The starting design is a 113-residue nanobody set against a largely helical patch of its target, the HTH-type transcriptional repressor NicS C-terminal domain-containing protein from Hyphomonadaceae. All structures and effects on binding here are computed estimates, untested by experiment.

Target sequence: MFEVLDKAIDLDTAGVPPIDGLEGFKDLLRRYIRHCAANPDHARIMVSEAMIGGERLQWIVDNFLIPRRDAIAQRLVRASTLEQLPDLNPLSFLYITTSVCQMPFVLAHEVQALFGIDVRKPEIVDAHIESVLNLFFQYRAD

Starting nanobody sequence: EVQLVESGGGVVQPGGSLRLSCVASRIDFDNAYMAWYRQTPGNQRDWLATIFTNSSALYADSVKGRFTVSRDNAKNTVYLQMNSLRPEDTALYYCRDTFHEYWGQGTLVTVSS

Backbone model:
């Protein structure tokens, strides 16, 4: 479990180009959504432990998140200063971003039961990616 | 309650230097990401720099190479060293705890010929 979490974070940090502008951030979102669709169990475990708040969450925080928090914070600060997203609180930006990328795949059983839709089908994943990109990058600040 | 107090502003000639200070109280300063912003009348606050707990920093392009952010955790203080000041740097300068909604009252910097 924890080795799998380390690999997921390393893929996100090692395989993600620097956020140098809008195209860099778009590519980050595409890759992260595809990762969430392919590996929903990572996000399911993290959400479950975060909701419970027990000793396993504390272990994840101490051994996994704290050692990486400055790198994560640098990504959030750089992303939040993009001109098209000028007034986002960085904490809110973190949880908005992770929620839109993760939650349809975390809740795939509910989506199937309620709507008859398999969210992991490639065409549904691609449609979700385009929706997230439109949401983030069609906002216009006056 | 949390207080952020900026100081060190003043009037300086173009090309001059100033060092701003921001003293924080009642926050976990060692784990805080501190930032500097500035604002001119009628405009939004502009982000200038953020300093992280490992003392690495990010800068806005408009100030990169001229401004340096630093921190002294023993004094709960973040600094902004401003060099090669230009008239367009005239503004009210604020510090902020980046992930919290705490702002100082600001310190005024005027760059005039």

Numbering runs sequentially along each chain, without an antibody scheme. At the polar end of the patch, the binder's N31 hydrogen-bonds to target R69, its Y33, T53 and N54 to target D70, and its S56 to target Q74. In the middle, binder W47, T50, F52 and L58 gather around target V77. From CDR3, F99 rests on target L76, P90 and L91, while E101 hydrogen-bonds to target N89. Each round mutates the incumbent, the best binder so far, and is judged against it.

The first round makes T53I in CDR2, replacing a threonine that hydrogen-bonds to target D70. Is the variant predicted to be at least as good as the incumbent? Yes, and it surpasses it, so T53I is kept. I53 bonds to D70 through its backbone and packs against target R69, although binder F99 loses touch with target P90. The hydroxyl seems dispensable, and the carbon stretch of an arginine can suit a nonpolar neighbor.

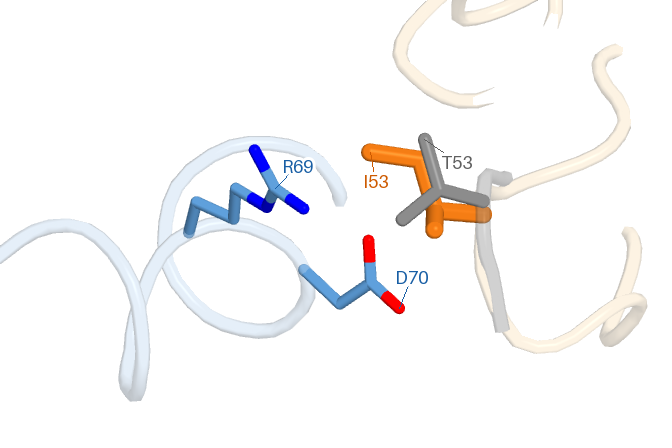
T53I beside target R69 and D70, with the old side chain in gray, the new one in orange and target residues in blue. The close-ups each come from a single predicted structure, whose polar contacts are dashed; a bond that most other predictions lack is treated as absent in the text.

F99W enlarges the CDR3 ring that lies on target L76 and L91. Is modeled binding tightened or loosened? Greatly loosened, by the look of it, and the mutation is dropped. No reliable binding pose emerges. The larger indole may be hard to seat here with the loop as it stands.

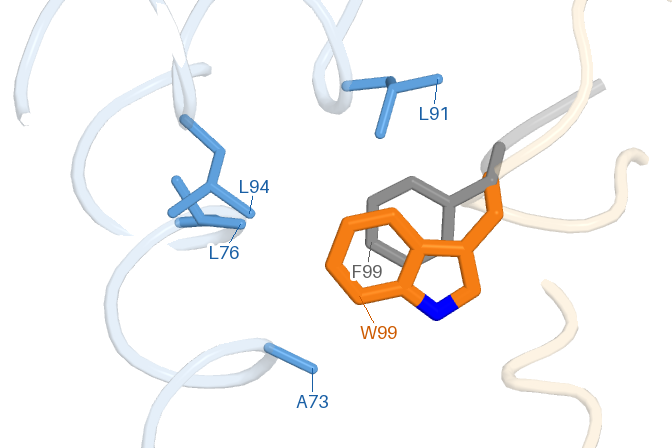
F99W with target A73, L76, L91 and L94.

The next round combines T50Q, F52L and F99N. T50 touches target V77, F52 covers target A73, Q74 and V77, and F99 lies on the two target leucines. Does the combination reduce predicted affinity? Yes, sharply, and the incumbent stays. The variant finds no convincing position. Putting two polar amides against nonpolar surface is a plausible cause, but the three effects cannot be separated.

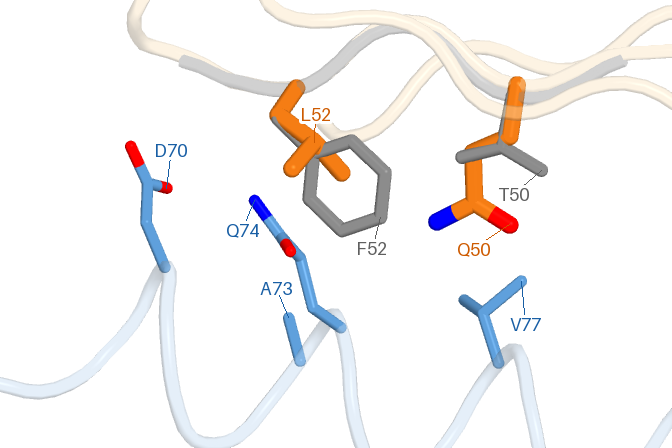
F52L and T50Q laid onto the earlier design's pose, near target D70, A73, Q74 and V77.

L58Q changes a CDR2 leucine that packs against target V77 and R78. Does it weaken the modeled interaction? Yes, severely, so leucine remains. The docking becomes uncertain. Glutamine is similar in size but polar, which suggests that this position needs a hydrophobic side chain.

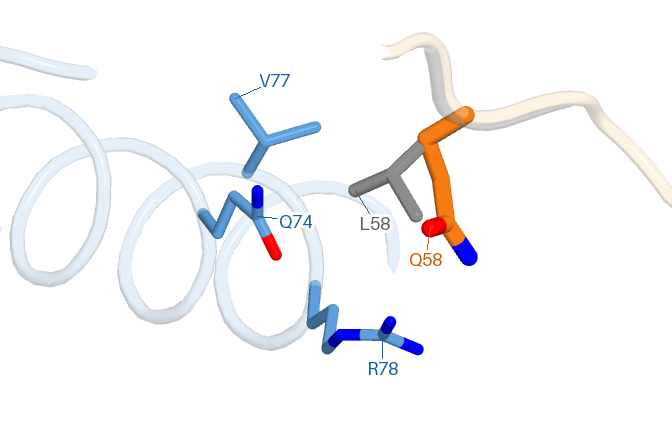
L58Q laid onto the earlier design's pose, with target Q74, V77 and R78.

N54L replaces an asparagine that packs on target D70 and hydrogen-bonds to it through both backbone and side chain. Is it predicted to strengthen or weaken binding? To weaken it, and N54 stays. L54 retains only the backbone bond. Leucine cannot donate a side-chain hydrogen bond, which probably leaves the carboxylate less well satisfied.

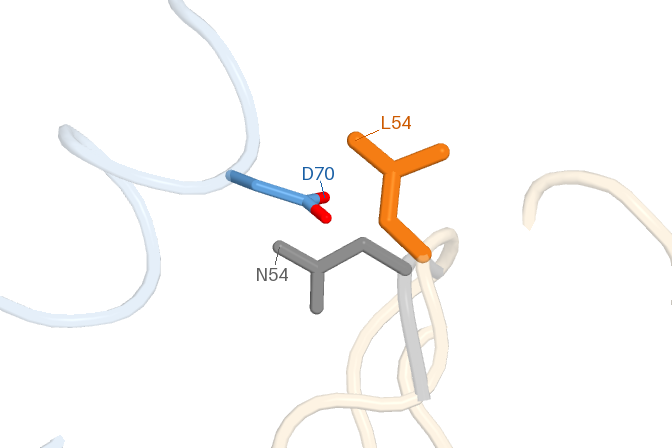
N54L next to target D70.

N31D, Y33Q and E101S alter residues that hydrogen-bond to target R69, D70 and N89 respectively; Y33 also packs on D70 and target A73. How does the computed interaction change? It is greatly diminished, and none is kept. No dependable pose remains. Losing the tyrosine ring could be costly, though any of the three may be responsible.

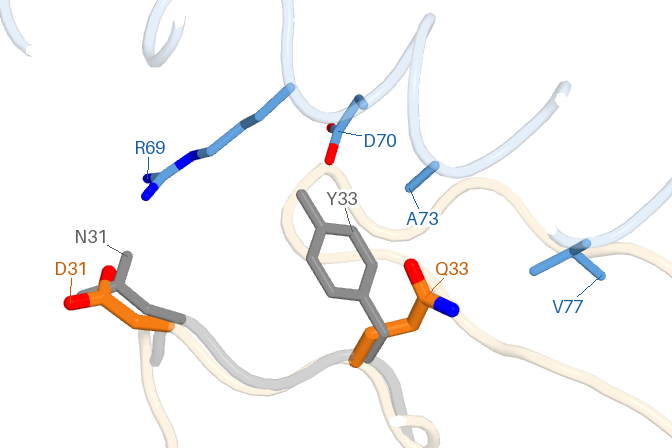
Y33Q and N31D laid onto the earlier design's pose, near target R69, D70, A73 and V77.

Now come Y59F, T98F and E101N. Y59 has no steady target contact, T98 touches target P90, and E101 bonds to target N89. Does the variant clear the incumbent's bar in the predictions? Yes, it does better, and all three carry forward. F98 spans target V77, T81 and P90, while F59 and N101 make no lasting contact. Binder R96 gains P90, F52 gains target D70, and F99 trades target L91 for A73. Burying more nonpolar surface under F98 is a likely explanation, though that mutation is not tested alone.

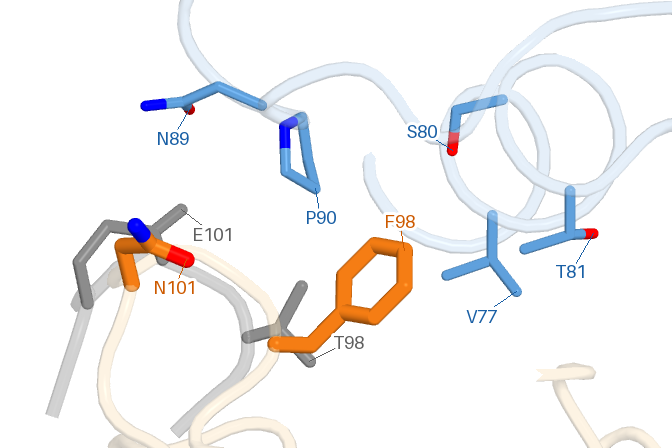
T98F and E101N with target V77, S80, T81, N89 and P90.

F98W enlarges that new ring over target V77, T81 and P90. Is predicted binding tightened or loosened? Seemingly neither, so F98 stays. W98 holds V77 and P90 and exchanges T81 for target L76, while binder F99 swaps target A73 back for L91. Either aromatic appears to cover this surface adequately.

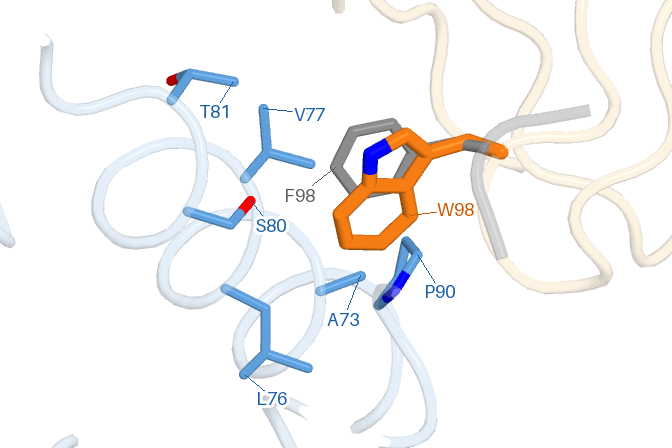
F98W among target A73, L76, V77, S80, T81 and P90.

F52L returns by itself, shrinking a residue that touches target D70, A73, Q74 and V77. Does it reduce predicted affinity? No, affinity seems to increase, and the variant becomes the incumbent. L52 touches only D70, and binder I53 again shows its backbone bond to that residue. The lost packing does not explain a gain; perhaps the smaller side chain lets CDR2 settle more comfortably.

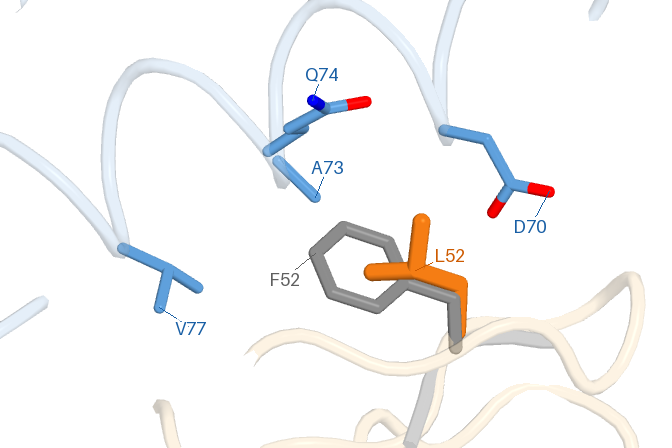
F52L with target D70, A73, Q74 and V77.

This round joins S55D, L58I and F99W. S55 has no steady contact, L58 lies on target Q74, V77 and R78, and F99 on target A73, L76 and P90. Is the modeled interaction weakened? Yes, and the set is discarded. D55 stays clear of the target, I58 loses R78, and W99 adds target L91 and L94. Meanwhile, binder Y33 and N54 lose hydrogen bonds involving target R69 and D70 respectively. Tryptophan can be seated in this setting, but its reach may come at the expense of the polar end.

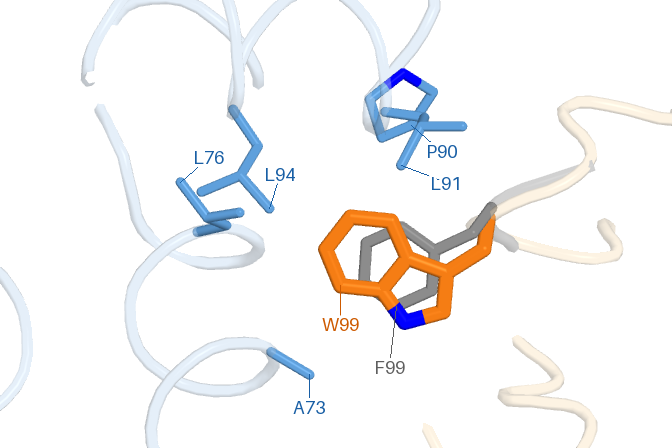
F99W against target A73, L76, P90, L91 and L94.

L52N, I53G and F99I are tried together. L52 touches target D70, I53 packs on target R69 and D70 with a backbone bond to the latter, and F99 covers target A73, L76 and P90. Is binding predicted to strengthen or weaken? To weaken greatly, so the incumbent stands. The model yields no trustworthy pose. All three remove hydrophobic bulk, and glycine may also make CDR2 floppier.

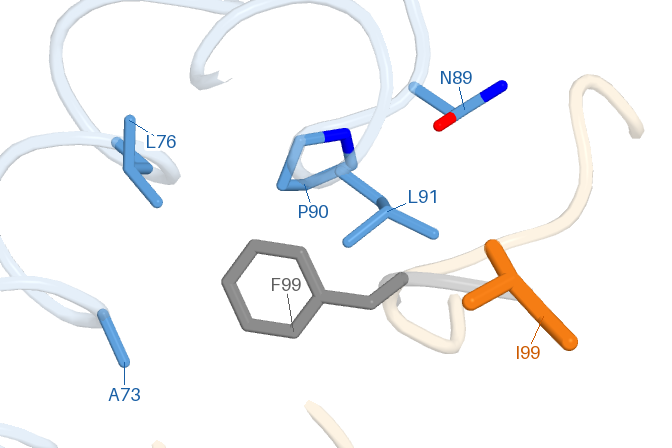
F99I near target A73, L76, N89, P90 and L91.

T50M, N54S and S55D change a threonine on target V77, the asparagine bonded to target D70, and a serine with no regular partner. How is the predicted interaction altered? It is enhanced, and all three are adopted. M50 still touches V77, S54 preserves both backbone and side-chain bonds to D70, and D55 makes no steady contact. Binder Y33 gains packing on target R69 and D70 and a bond to the D70 backbone, although L58 loses target V77 and R78, and F98 loses target T81. A closer fit around D70 may account for the improvement, with no single mutation proven responsible.

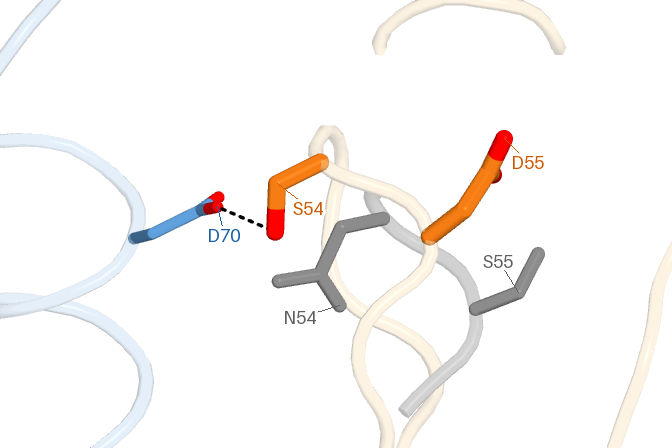
N54S and S55D with target D70.

Next are I53N, L58T and F98P. The I53 backbone bonds to target D70, L58 touches target Q74, and F98 covers target L76, V77 and P90. Is this variant expected to match the incumbent? No, it falls far short and is set aside. Its placement is unresolved. Proline removes the aromatic cover and constrains CDR3, while the other two add polarity; any of these could hurt.

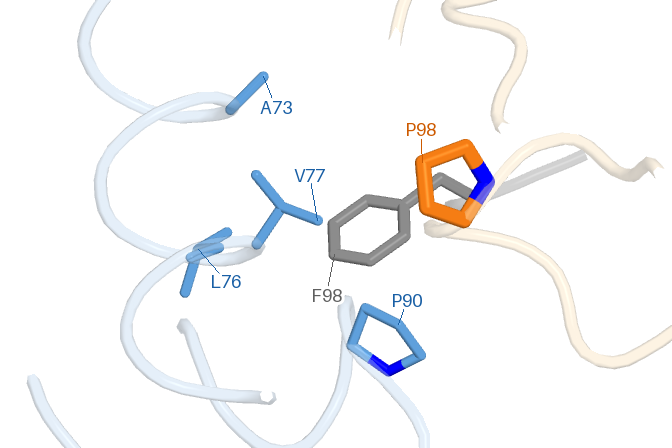
F98P laid onto the earlier design's pose, with target A73, L76, V77 and P90.

L52N, F99Y and N101T replace a leucine on target D70, the ring on target A73, L76 and L91, and an asparagine on target N89 and P90. Is computed binding tightened or loosened? Much loosened, it appears, and none is retained. The nanobody shifts. N52 bonds to D70, the Y99 backbone bonds to N89, and T101 touches N89 and target L88. However, Y99 leaves A73 and L76, binder M50 leaves target V77, and Y33 loses some of its hold on D70. The new polar contacts seem poor compensation for that packing.

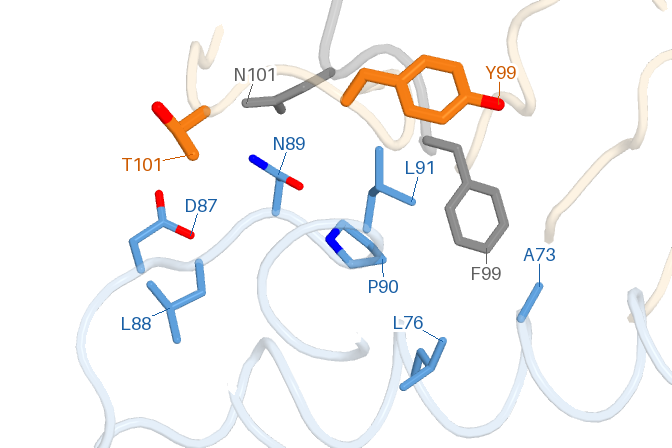
F99Y and N101T near target A73, L76, D87, L88, N89, P90 and L91.

L58I, now alone, reshapes the leucine that touches target Q74. Does it reduce predicted affinity? No, affinity seems steady, and the incumbent keeps L58. I58 makes the same contact. Set beside the glutamine result, this suggests that hydrophobic character matters more here than branching.

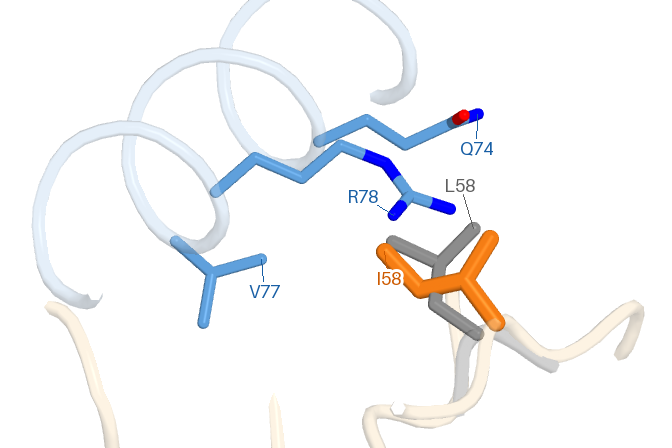
L58I with target Q74, V77 and R78.

N31W replaces the CDR1 asparagine that hydrogen-bonds to target R69. Does it weaken the modeled interaction? Yes, by a wide margin, so N31 stays. No credible complex forms in the prediction. Tryptophan can stack on arginine, but here it removes a hydrogen-bond acceptor and may crowd the loop.

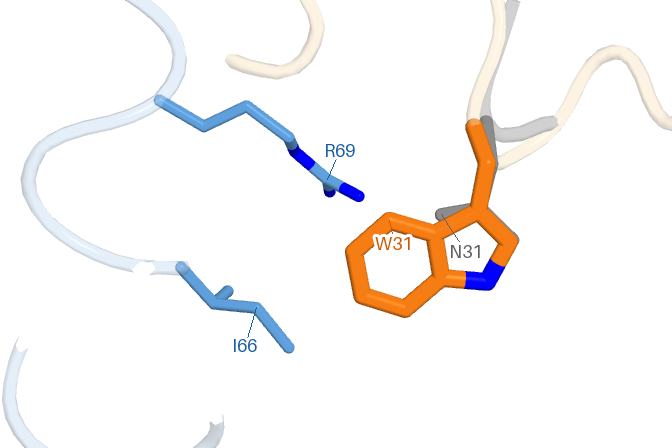
N31W laid onto the earlier design's pose, beside target I66 and R69.

Y33I, L52G and N101L come together. Y33 packs on target R69, D70 and A73 and hydrogen-bonds to D70, L52 touches D70, and N101 touches target N89 and P90. Is the variant predicted to strengthen or weaken binding? To weaken it, and it is not kept. I33 holds R69 and A73 but loses D70, G52 only grazes D70, and L101 keeps just N89. Other contacts rearrange, with binder W47 and F59 releasing target R78. Uncovering D70 is a likely cost.

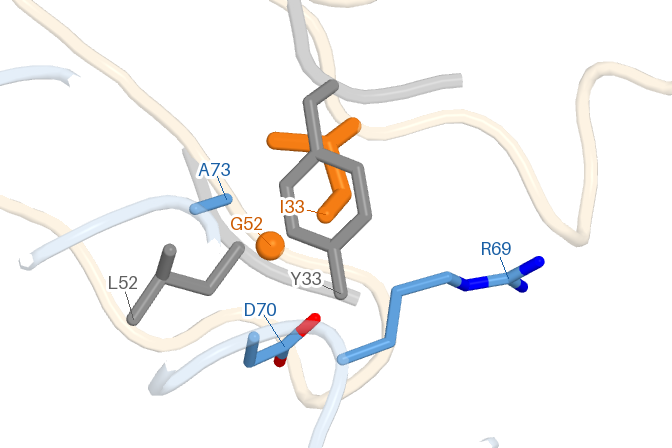
Y33I and L52G with target R69, D70 and A73.

Y33T, S54Y and R96E change two residues bonded to target D70 and an arginine resting on target P90. How does the predicted interaction respond? It is heavily diminished, and the incumbent holds. No pose can be assigned with assurance. Shrinking one D70 partner and enlarging the other may disrupt that site, though the charge reversal could also contribute.

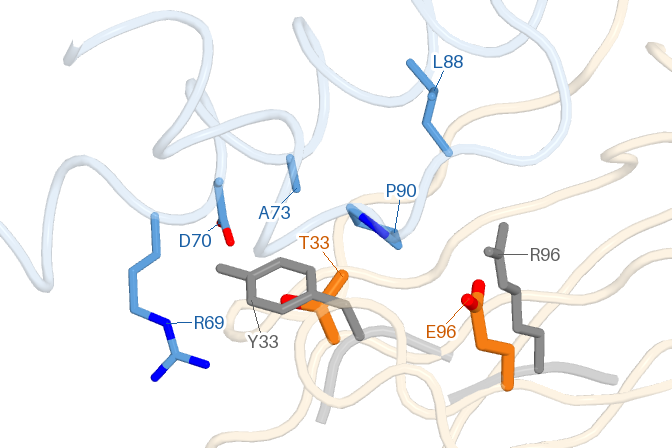
Y33T and R96E laid onto the earlier design's pose, near target R69, D70, A73, L88 and P90.

The best design overall is therefore the one from the twelfth round, carrying T50M, F52L, T53I, N54S, S55D, Y59F, T98F and E101N. Its interface is modeled with confidence, and it is predicted to bind far better than the start.

Final sequence: EVQLVESGGGVVQPGGSLRLSCVASRIDFDNAYMAWYRQTPGNQRDWLAMILISDSALFADSVKGRFTVSRDNAKNTVYLQMNSLRPEDTALYYCRDFFHNYWGQGTLVTVSS

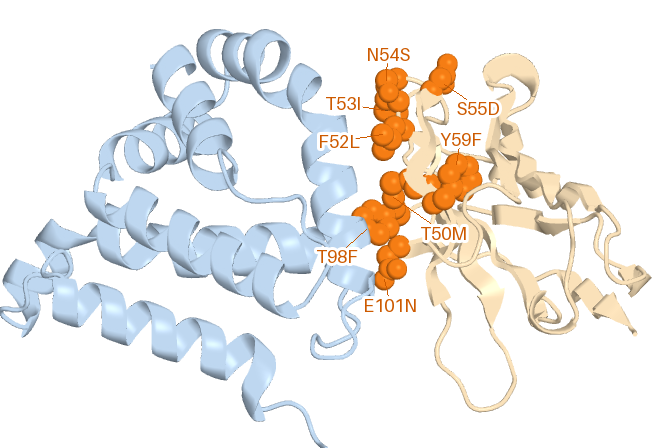
The whole final complex, with the target in pale blue, the binder in pale orange and side chains that differ from the start as orange spheres.

The predictions favor a binder that surrounds target D70 with hydrogen bonds and covers the neighboring nonpolar surface. At the polar end, that means asparagine at binder position 31 for target R69, tyrosine at 33, and a small hydrogen-bond donor, serine or asparagine, at 54. Leucine at 52 and isoleucine at 53 outperform the starting residues.

Across target A73, L76, V77, P90 and L91, the models favor phenylalanine at binder position 99 and phenylalanine or tryptophan at 98, with W47 and M50 alongside. Position 58 takes leucine or isoleucine. Evidence for M50, D55, F59 and N101 is less direct, since each arrives with other mutations.

The changes to avoid, on these predictions, are tryptophan at 31 or 99, leucine at 54 and glutamine at 58. Every variant replacing Y33 or F99 fares worse, though most carry other mutations too. Extra contacts alone are a poor guide, especially when they come with the loss of bonds to target D70 or of cover over the hydrophobic patch.